# Reading an antibody interface with a barstar domain protein

The starting design is an antibody Fv, modelled with loops from both its heavy and light chains resting on a mostly helical face of the target, a barstar (barnase inhibitor) domain-containing protein from Actinomycetes. All structures and binding effects described here are computed, not measured.

Target sequence: MTTTYTVDGRRVVDRDSFYAELGRAVNGPGGYFGGNLDALVDCLRGGFGTPEDEPFDFRITHADDVRTALGPKLYAEVVDVFATSGVPLQTA

Starting design: VH: EVQLVQSGAEVKKPGESLKISCKGSGYTSKRLLIGWVRQMPGKGLEWMGIININNSQARYSPSFQGQVTISADKSITTAYLQWSSLKASDTAMYYCARVIQTEDTVRVDLWGQGTLVTVSS VL: DIVMTQTPLSSPVTLGQPASISCRSSQSLLLSNGNNYLSWLQQRPGQPPRLLIYEASNRASGVPDRFSGSGAGTDFTLKISRVEAEDVGVYYCMQTFDLPMTFGGGTKVEIK

Residues are numbered sequentially along each chain, not by an antibody scheme. Heavy R31 forms salt bridges with target D64 and D65, while heavy L33, Q101 and E103 gather around target R67 and T68. Heavy Q57 and R59 lie against the target loop containing V13 and D14.

Further along, target P72 is met by heavy V106, light L31 and light Y37, and target G71 by light L99. Light Q27, F97 and D98 engage target K73. Each mutant is built on the best design so far, called the incumbent, and compared with it.

## Heavy Q101E

What happens when heavy Q101, in CDR-H3, becomes glutamate?

Predicted affinity increases greatly, and heavy Q101E is carried forward. The glutamine lies against target R67 and T68 and hydrogen bonds to the R67 backbone. Glutamate keeps the packing but exchanges that bond for a salt bridge with R67 and a hydrogen bond to T68.

Elsewhere, heavy Q57 gains a hydrogen bond to the backbone of target R10, and heavy R31 comes close to the like charge of target R67. An acid of nearly the same shape as glutamine plausibly suits this positively charged neighbourhood.

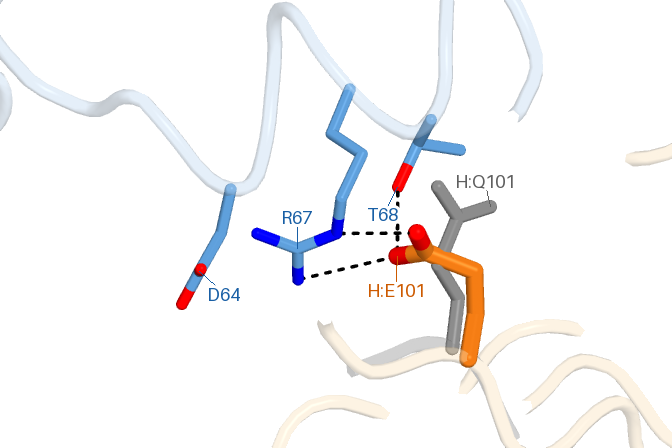
Heavy Q101E beside target D64, R67 and T68, with the old side chain in gray, the new one in orange and the target residues in blue. Dashes in these pictures mark polar contacts in a single prediction; the text follows the consensus of the predictions, so the two can differ.

## Heavy N52I

How does isoleucine fare in place of heavy N52, in CDR-H2?

This mutant comes out ahead in the prediction, so the incumbent now carries heavy Q101E and N52I. Asparagine only grazes target D65, whereas isoleucine settles against target T68, a contact that heavy L33 gives up. The branched hydrocarbon may be a good partner for the threonine's methyl group.

The neighbours adjust too. Heavy R31 regains a salt bridge to target D64 and moves clear of target R67, heavy R59 rests on target A69, and heavy E101 loses its bridge to R67. The gain may reflect this whole rearrangement.

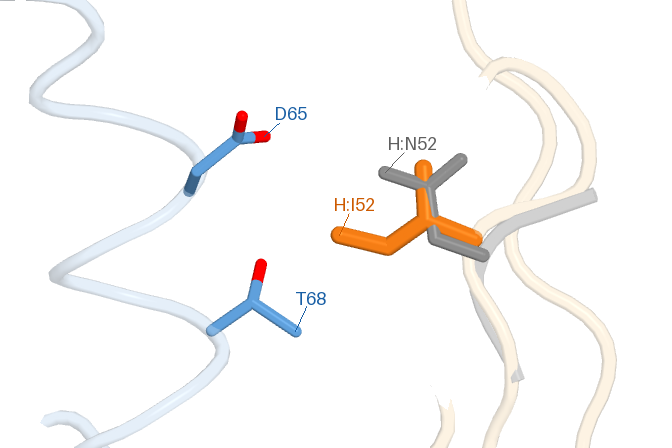
Heavy N52I with target D65 and T68.

## Light L99Y

Light L99 sits in CDR-L3. What does tyrosine do there?

The mutant is expected to be a much weaker binder, and leucine stays. Leucine touches target L70 and G71. Tyrosine preserves those contacts, adds packing against target T68 and hydrogen bonds to its backbone. The contacts therefore do not explain the loss, though fitting a larger, more polar side chain here may carry a cost.

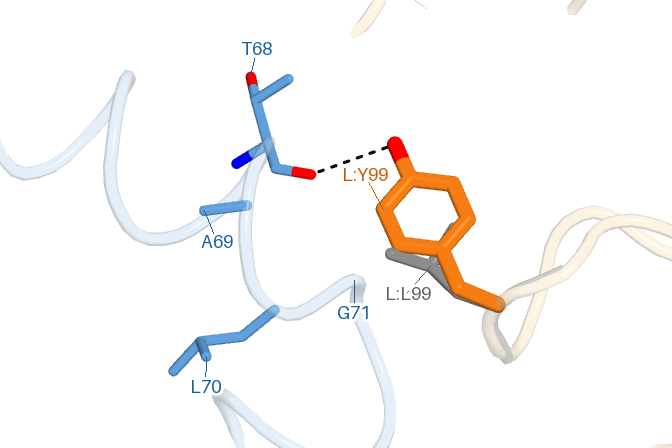
Light L99Y with target T68, A69, L70 and G71.

## Heavy Q57W

Which way does the prediction move with tryptophan at heavy Q57, in CDR-H2?

Predicted affinity decreases, leaving the incumbent in place. Both side chains lie against target V13, but only glutamine hydrogen bonds to the backbone of target R10. Losing that bond is a likely cost, and the large ring finds no new partner. Meanwhile, target R67 recovers its salt bridge with heavy E101 but again lies near the positive heavy R31.

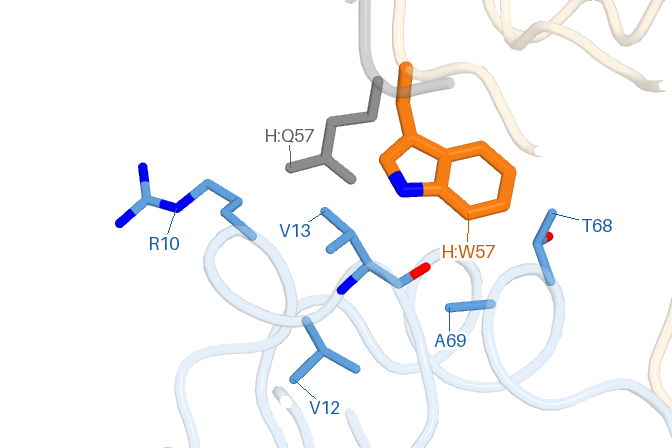
Heavy Q57W with target R10, V12, V13, T68 and A69.

## Light F97Q

What follows from exchanging light F97, in CDR-L3, for glutamine?

The mutant falls far behind in the prediction and is set aside. Either residue packs against target K73 and shares a backbone-to-backbone hydrogen bond with it. Light L31 shifts from target A76 to K73, and heavy E101 bridges to target R67.

These modest changes do not readily account for so large a drop. One possibility is that the aromatic ring covers the hydrocarbon stem of the lysine better than an amide can.

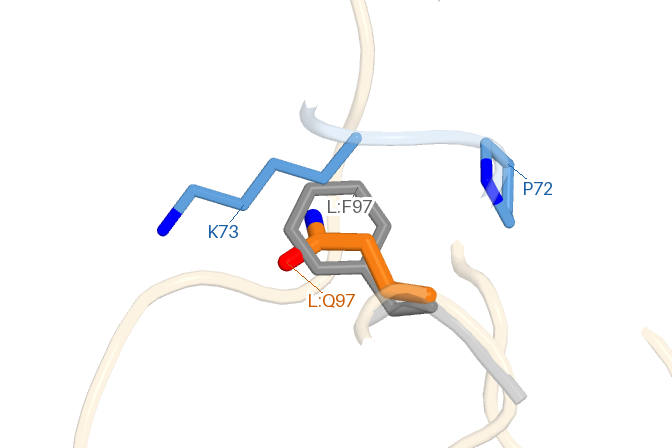
Light F97Q with target P72 and K73.

## Heavy I52H

How does histidine compare with the isoleucine now at heavy position 52?

It is expected to give a weaker binder, so isoleucine remains. Histidine loses the packing on target T68 and only brushes target D65, much as asparagine does. Heavy L33 returns to T68 and heavy E101 bridges to target R67, while heavy R31 loses its bridge to target D64 and approaches R67. This near reversal of heavy N52I supports the idea that isoleucine helps arrange the surrounding contacts.

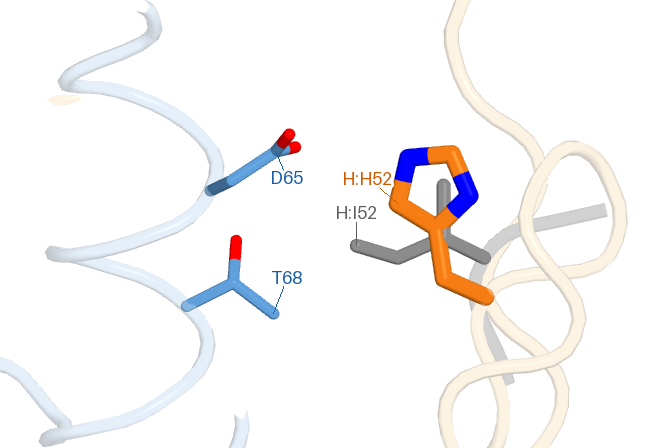
Heavy I52H with target D65 and T68.

## Heavy R31Q

What is the effect of glutamine in place of heavy R31, in CDR-H1?

Predicted affinity decreases sharply, and the incumbent stands. Arginine forms salt bridges with target D64 and D65, lies against D64, and hydrogen bonds to the D64 backbone and to target T68. The shorter, neutral glutamine only skims D65 and T68, so the loss of this network is the likely cause.

Heavy L33 also gains packing on T68 as heavy E101 loses it, and E101 bridges to target R67.

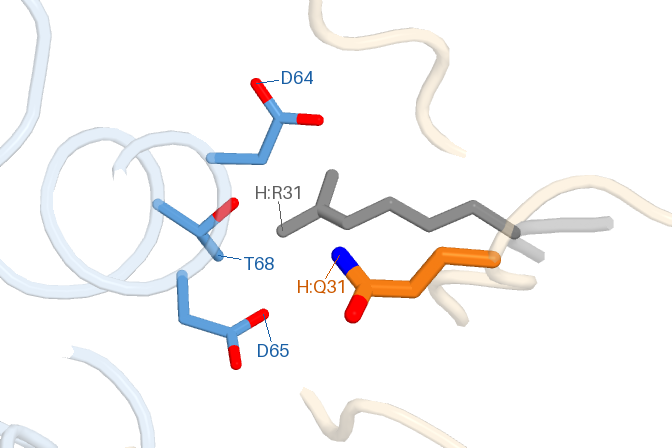
Heavy R31Q with target D64, D65 and T68.

## Light L31M

On the light chain, how does methionine perform in place of L31, in CDR-L1?

It comes out behind in the prediction and is not kept. Leucine spans target P72 and A76, while methionine touches only P72. Heavy V106 also loses contact with P72, and heavy E101 trades packing on target T68 for a bridge to target R67. Both side chains are hydrophobic, which suggests that leucine's branched shape matters on this nonpolar patch.

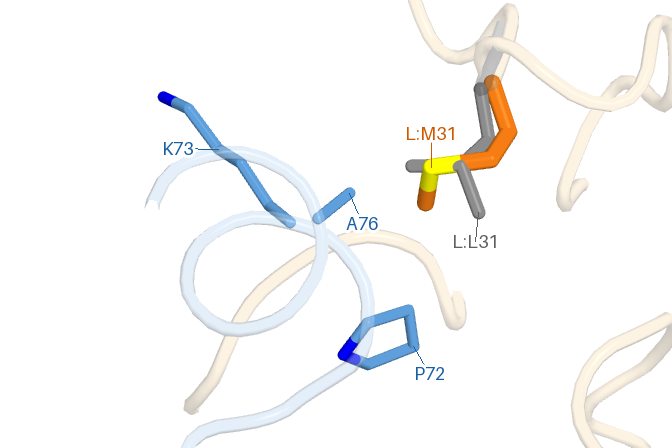
Light L31M with target P72, K73 and A76.

## Heavy R31Y

Where does a mutant with tyrosine at heavy R31 rank?

The prediction puts it far behind the incumbent, which keeps its arginine. Tyrosine still lies against target D64 and makes a hydrogen bond to target D65. However, the salt bridges disappear, along with the bonds to the D64 backbone and target T68. Reaching the acidic pair seems insufficient without a positive charge. Heavy E101 again gives up packing on T68 and pairs with target R67.

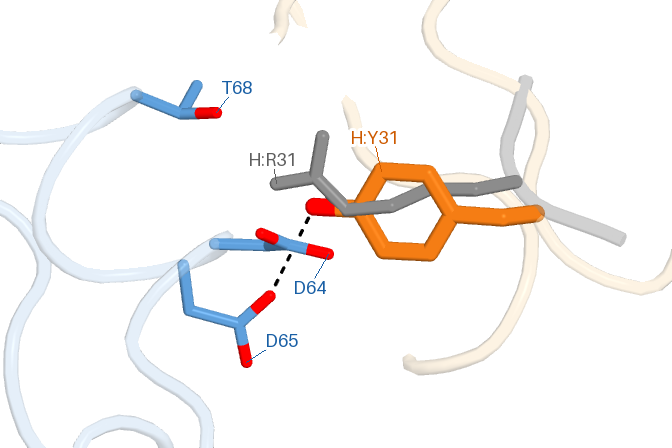
Heavy R31Y with target D64, D65 and T68.

## Heavy R31S

What if heavy R31 becomes a small polar serine?

A much weaker binder is expected, and the substitution is dropped. Serine holds no lasting contact with the target, presumably because its hydroxyl cannot reach target D64, D65 or T68 as arginine does. Heavy E101 makes the same shift as in the heavy R31Y mutant.

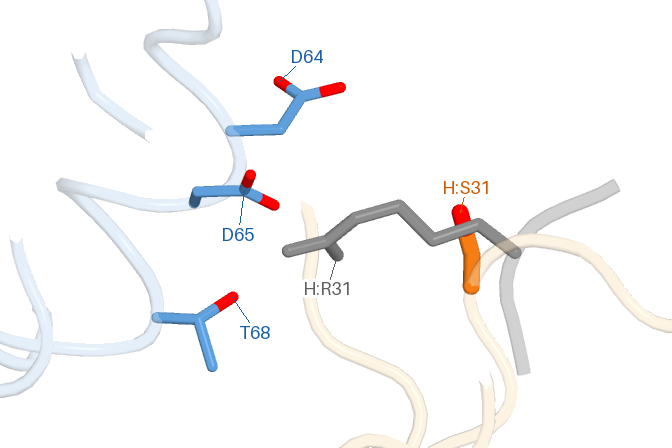
Heavy R31S with target D64, D65 and T68.

## Heavy R31L

How does the design respond to leucine at heavy R31?

There is a large decrease in predicted affinity, so the incumbent is unchanged. Leucine finds no stable partner on the target, and heavy E101 once more swaps its packing on target T68 for the bridge to target R67. A hydrocarbon side chain offers neither charge nor hydrogen bond donors to target D64 and D65. Together, the glutamine, tyrosine, serine and leucine mutants point to a need for arginine's long reach and charged tip.

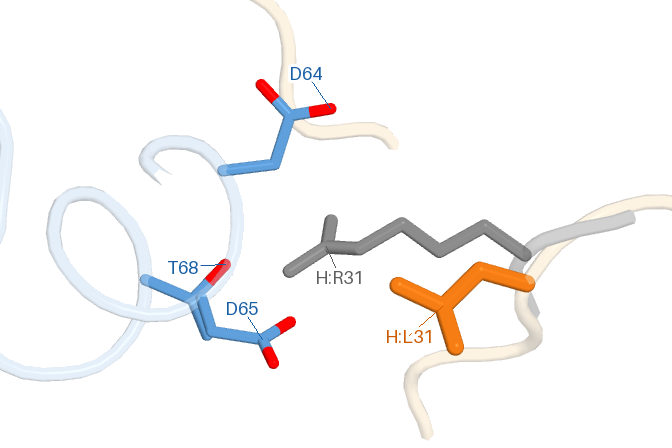
Heavy R31L with target D64, D65 and T68.

## Light L31W

What does tryptophan bring in place of light L31?

The mutant comes out far behind in the prediction, and leucine is retained. Leucine fits against target P72 and A76, but the tryptophan mutant cannot be placed reliably on the target, so its contacts are unknown. The double ring may be too bulky for the space, in keeping with a site that is sensitive to shape.

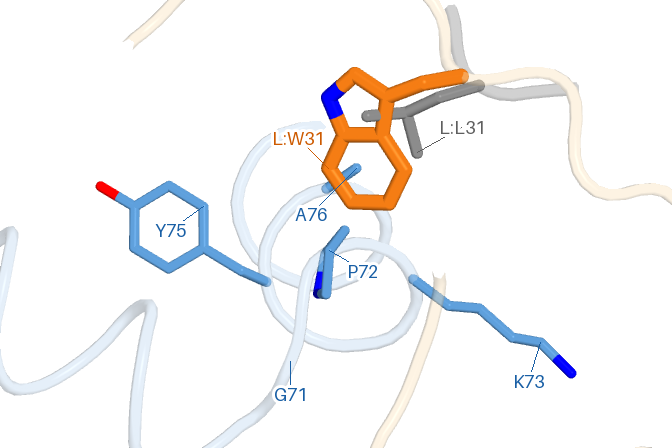
Light L31W laid onto the incumbent's pose, with target G71, P72, K73, Y75 and A76.

## Light Y37R

Light Y37 also belongs to CDR-L1. What happens when it becomes arginine?

Predicted affinity decreases steeply, and tyrosine stays. In the incumbent, the tyrosine rests on target P72, a common kind of pairing between an aromatic ring and proline. Modelling gives no trustworthy arrangement for the mutant complex, so any explanation is tentative. Arginine removes the ring and may bring an unwelcome positive charge close to target K73.

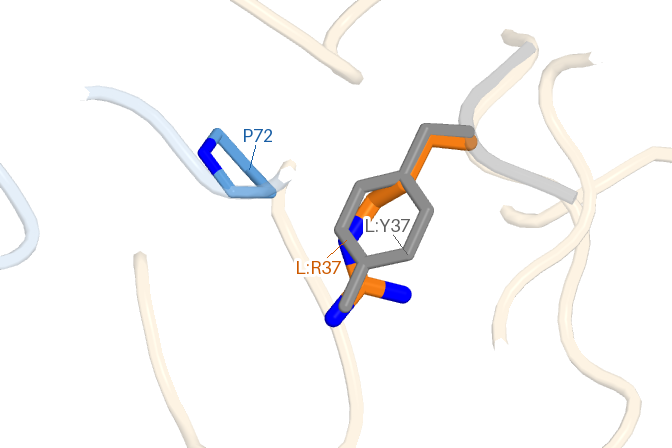
Light Y37R laid onto the incumbent's pose, with target P72.

## Heavy Q57K

How does lysine compare with glutamine at heavy position 57?

Predicted affinity is about the same, and the incumbent keeps its place. Lysine preserves the contact with target V13 and the hydrogen bond to the backbone of target R10. It adds packing on R10 and a bond to the backbone of target G9, with no evident net benefit. Considered alongside heavy Q57W, this suggests that a flexible donor able to reach the target backbone is enough here.

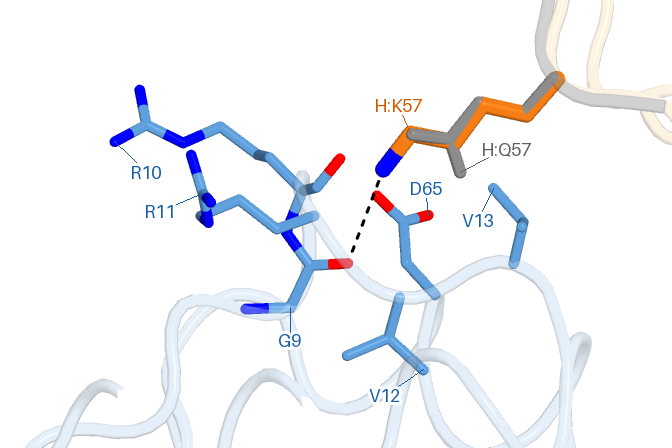
Heavy Q57K with target G9, R10, R11, V12, V13 and D65.

## Heavy I52L

What comes of swapping heavy I52 for its isomer, leucine?

The mutant is expected to be a weaker binder and is not carried forward. Leucine makes only glancing contact with target D65, and heavy L33 takes over the packing on target T68. Asparagine, histidine and leucine all miss T68 despite their different chemistry. Isoleucine's branch close to the backbone probably positions it for a contact that hydrophobicity alone does not secure.

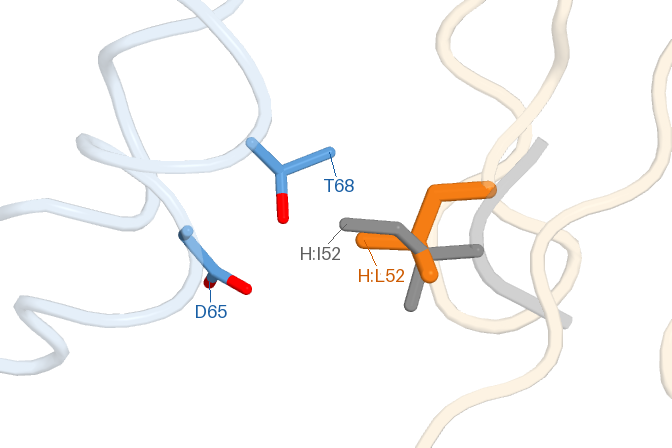
Heavy I52L with target D65 and T68.

## The design with heavy Q101E and N52I

The best design of the series combines heavy Q101E and heavy N52I with the starting light chain. It comes out far ahead of the start in the prediction, and its interface is modelled with confidence.

Final design: VH: EVQLVQSGAEVKKPGESLKISCKGSGYTSKRLLIGWVRQMPGKGLEWMGIIIINNSQARYSPSFQGQVTISADKSITTAYLQWSSLKASDTAMYYCARVIETEDTVRVDLWGQGTLVTVSS VL: DIVMTQTPLSSPVTLGQPASISCRSSQSLLLSNGNNYLSWLQQRPGQPPRLLIYEASNRASGVPDRFSGSGAGTDFTLKISRVEAEDVGVYYCMQTFDLPMTFGGGTKVEIK

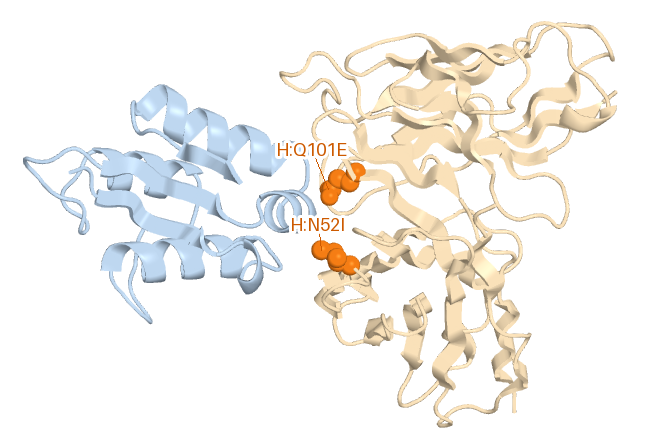
The whole final complex, with the target in pale blue, the binder in pale orange and the heavy I52 and E101 side chains as orange spheres.

## What this target wants from a binder

On the heavy chain, the predictions favor arginine at 31 facing target D64 and D65, glutamate at 101 beside target R67 and T68, and isoleucine at 52 against T68. In the final design, heavy E101 hydrogen bonds to T68 while heavy E103 supplies the salt bridge to R67. Heavy position 57 accepts a flexible hydrogen bond donor, either glutamine or lysine.

On the light chain, they favor well-fitted nonpolar and aromatic side chains: L31 over target P72 and A76, Y37 on target P72, F97 along target K73, and L99 against target L70 and G71. Light Q27 and D98 give K73 polar partners, although neither is varied here.

The predictions argue against a neutral residue at heavy 31, large rings at heavy 57, light 31 or light 99, and polar replacements for the rings at light 37 and 97. Even conservative changes of shape, such as heavy I52L and light L31M, lower predicted affinity. An added contact is an unreliable guide, since the bridge from heavy E101 to target R67 appears in many mutants that fall behind. The favored design keeps charge pairing and close packing together.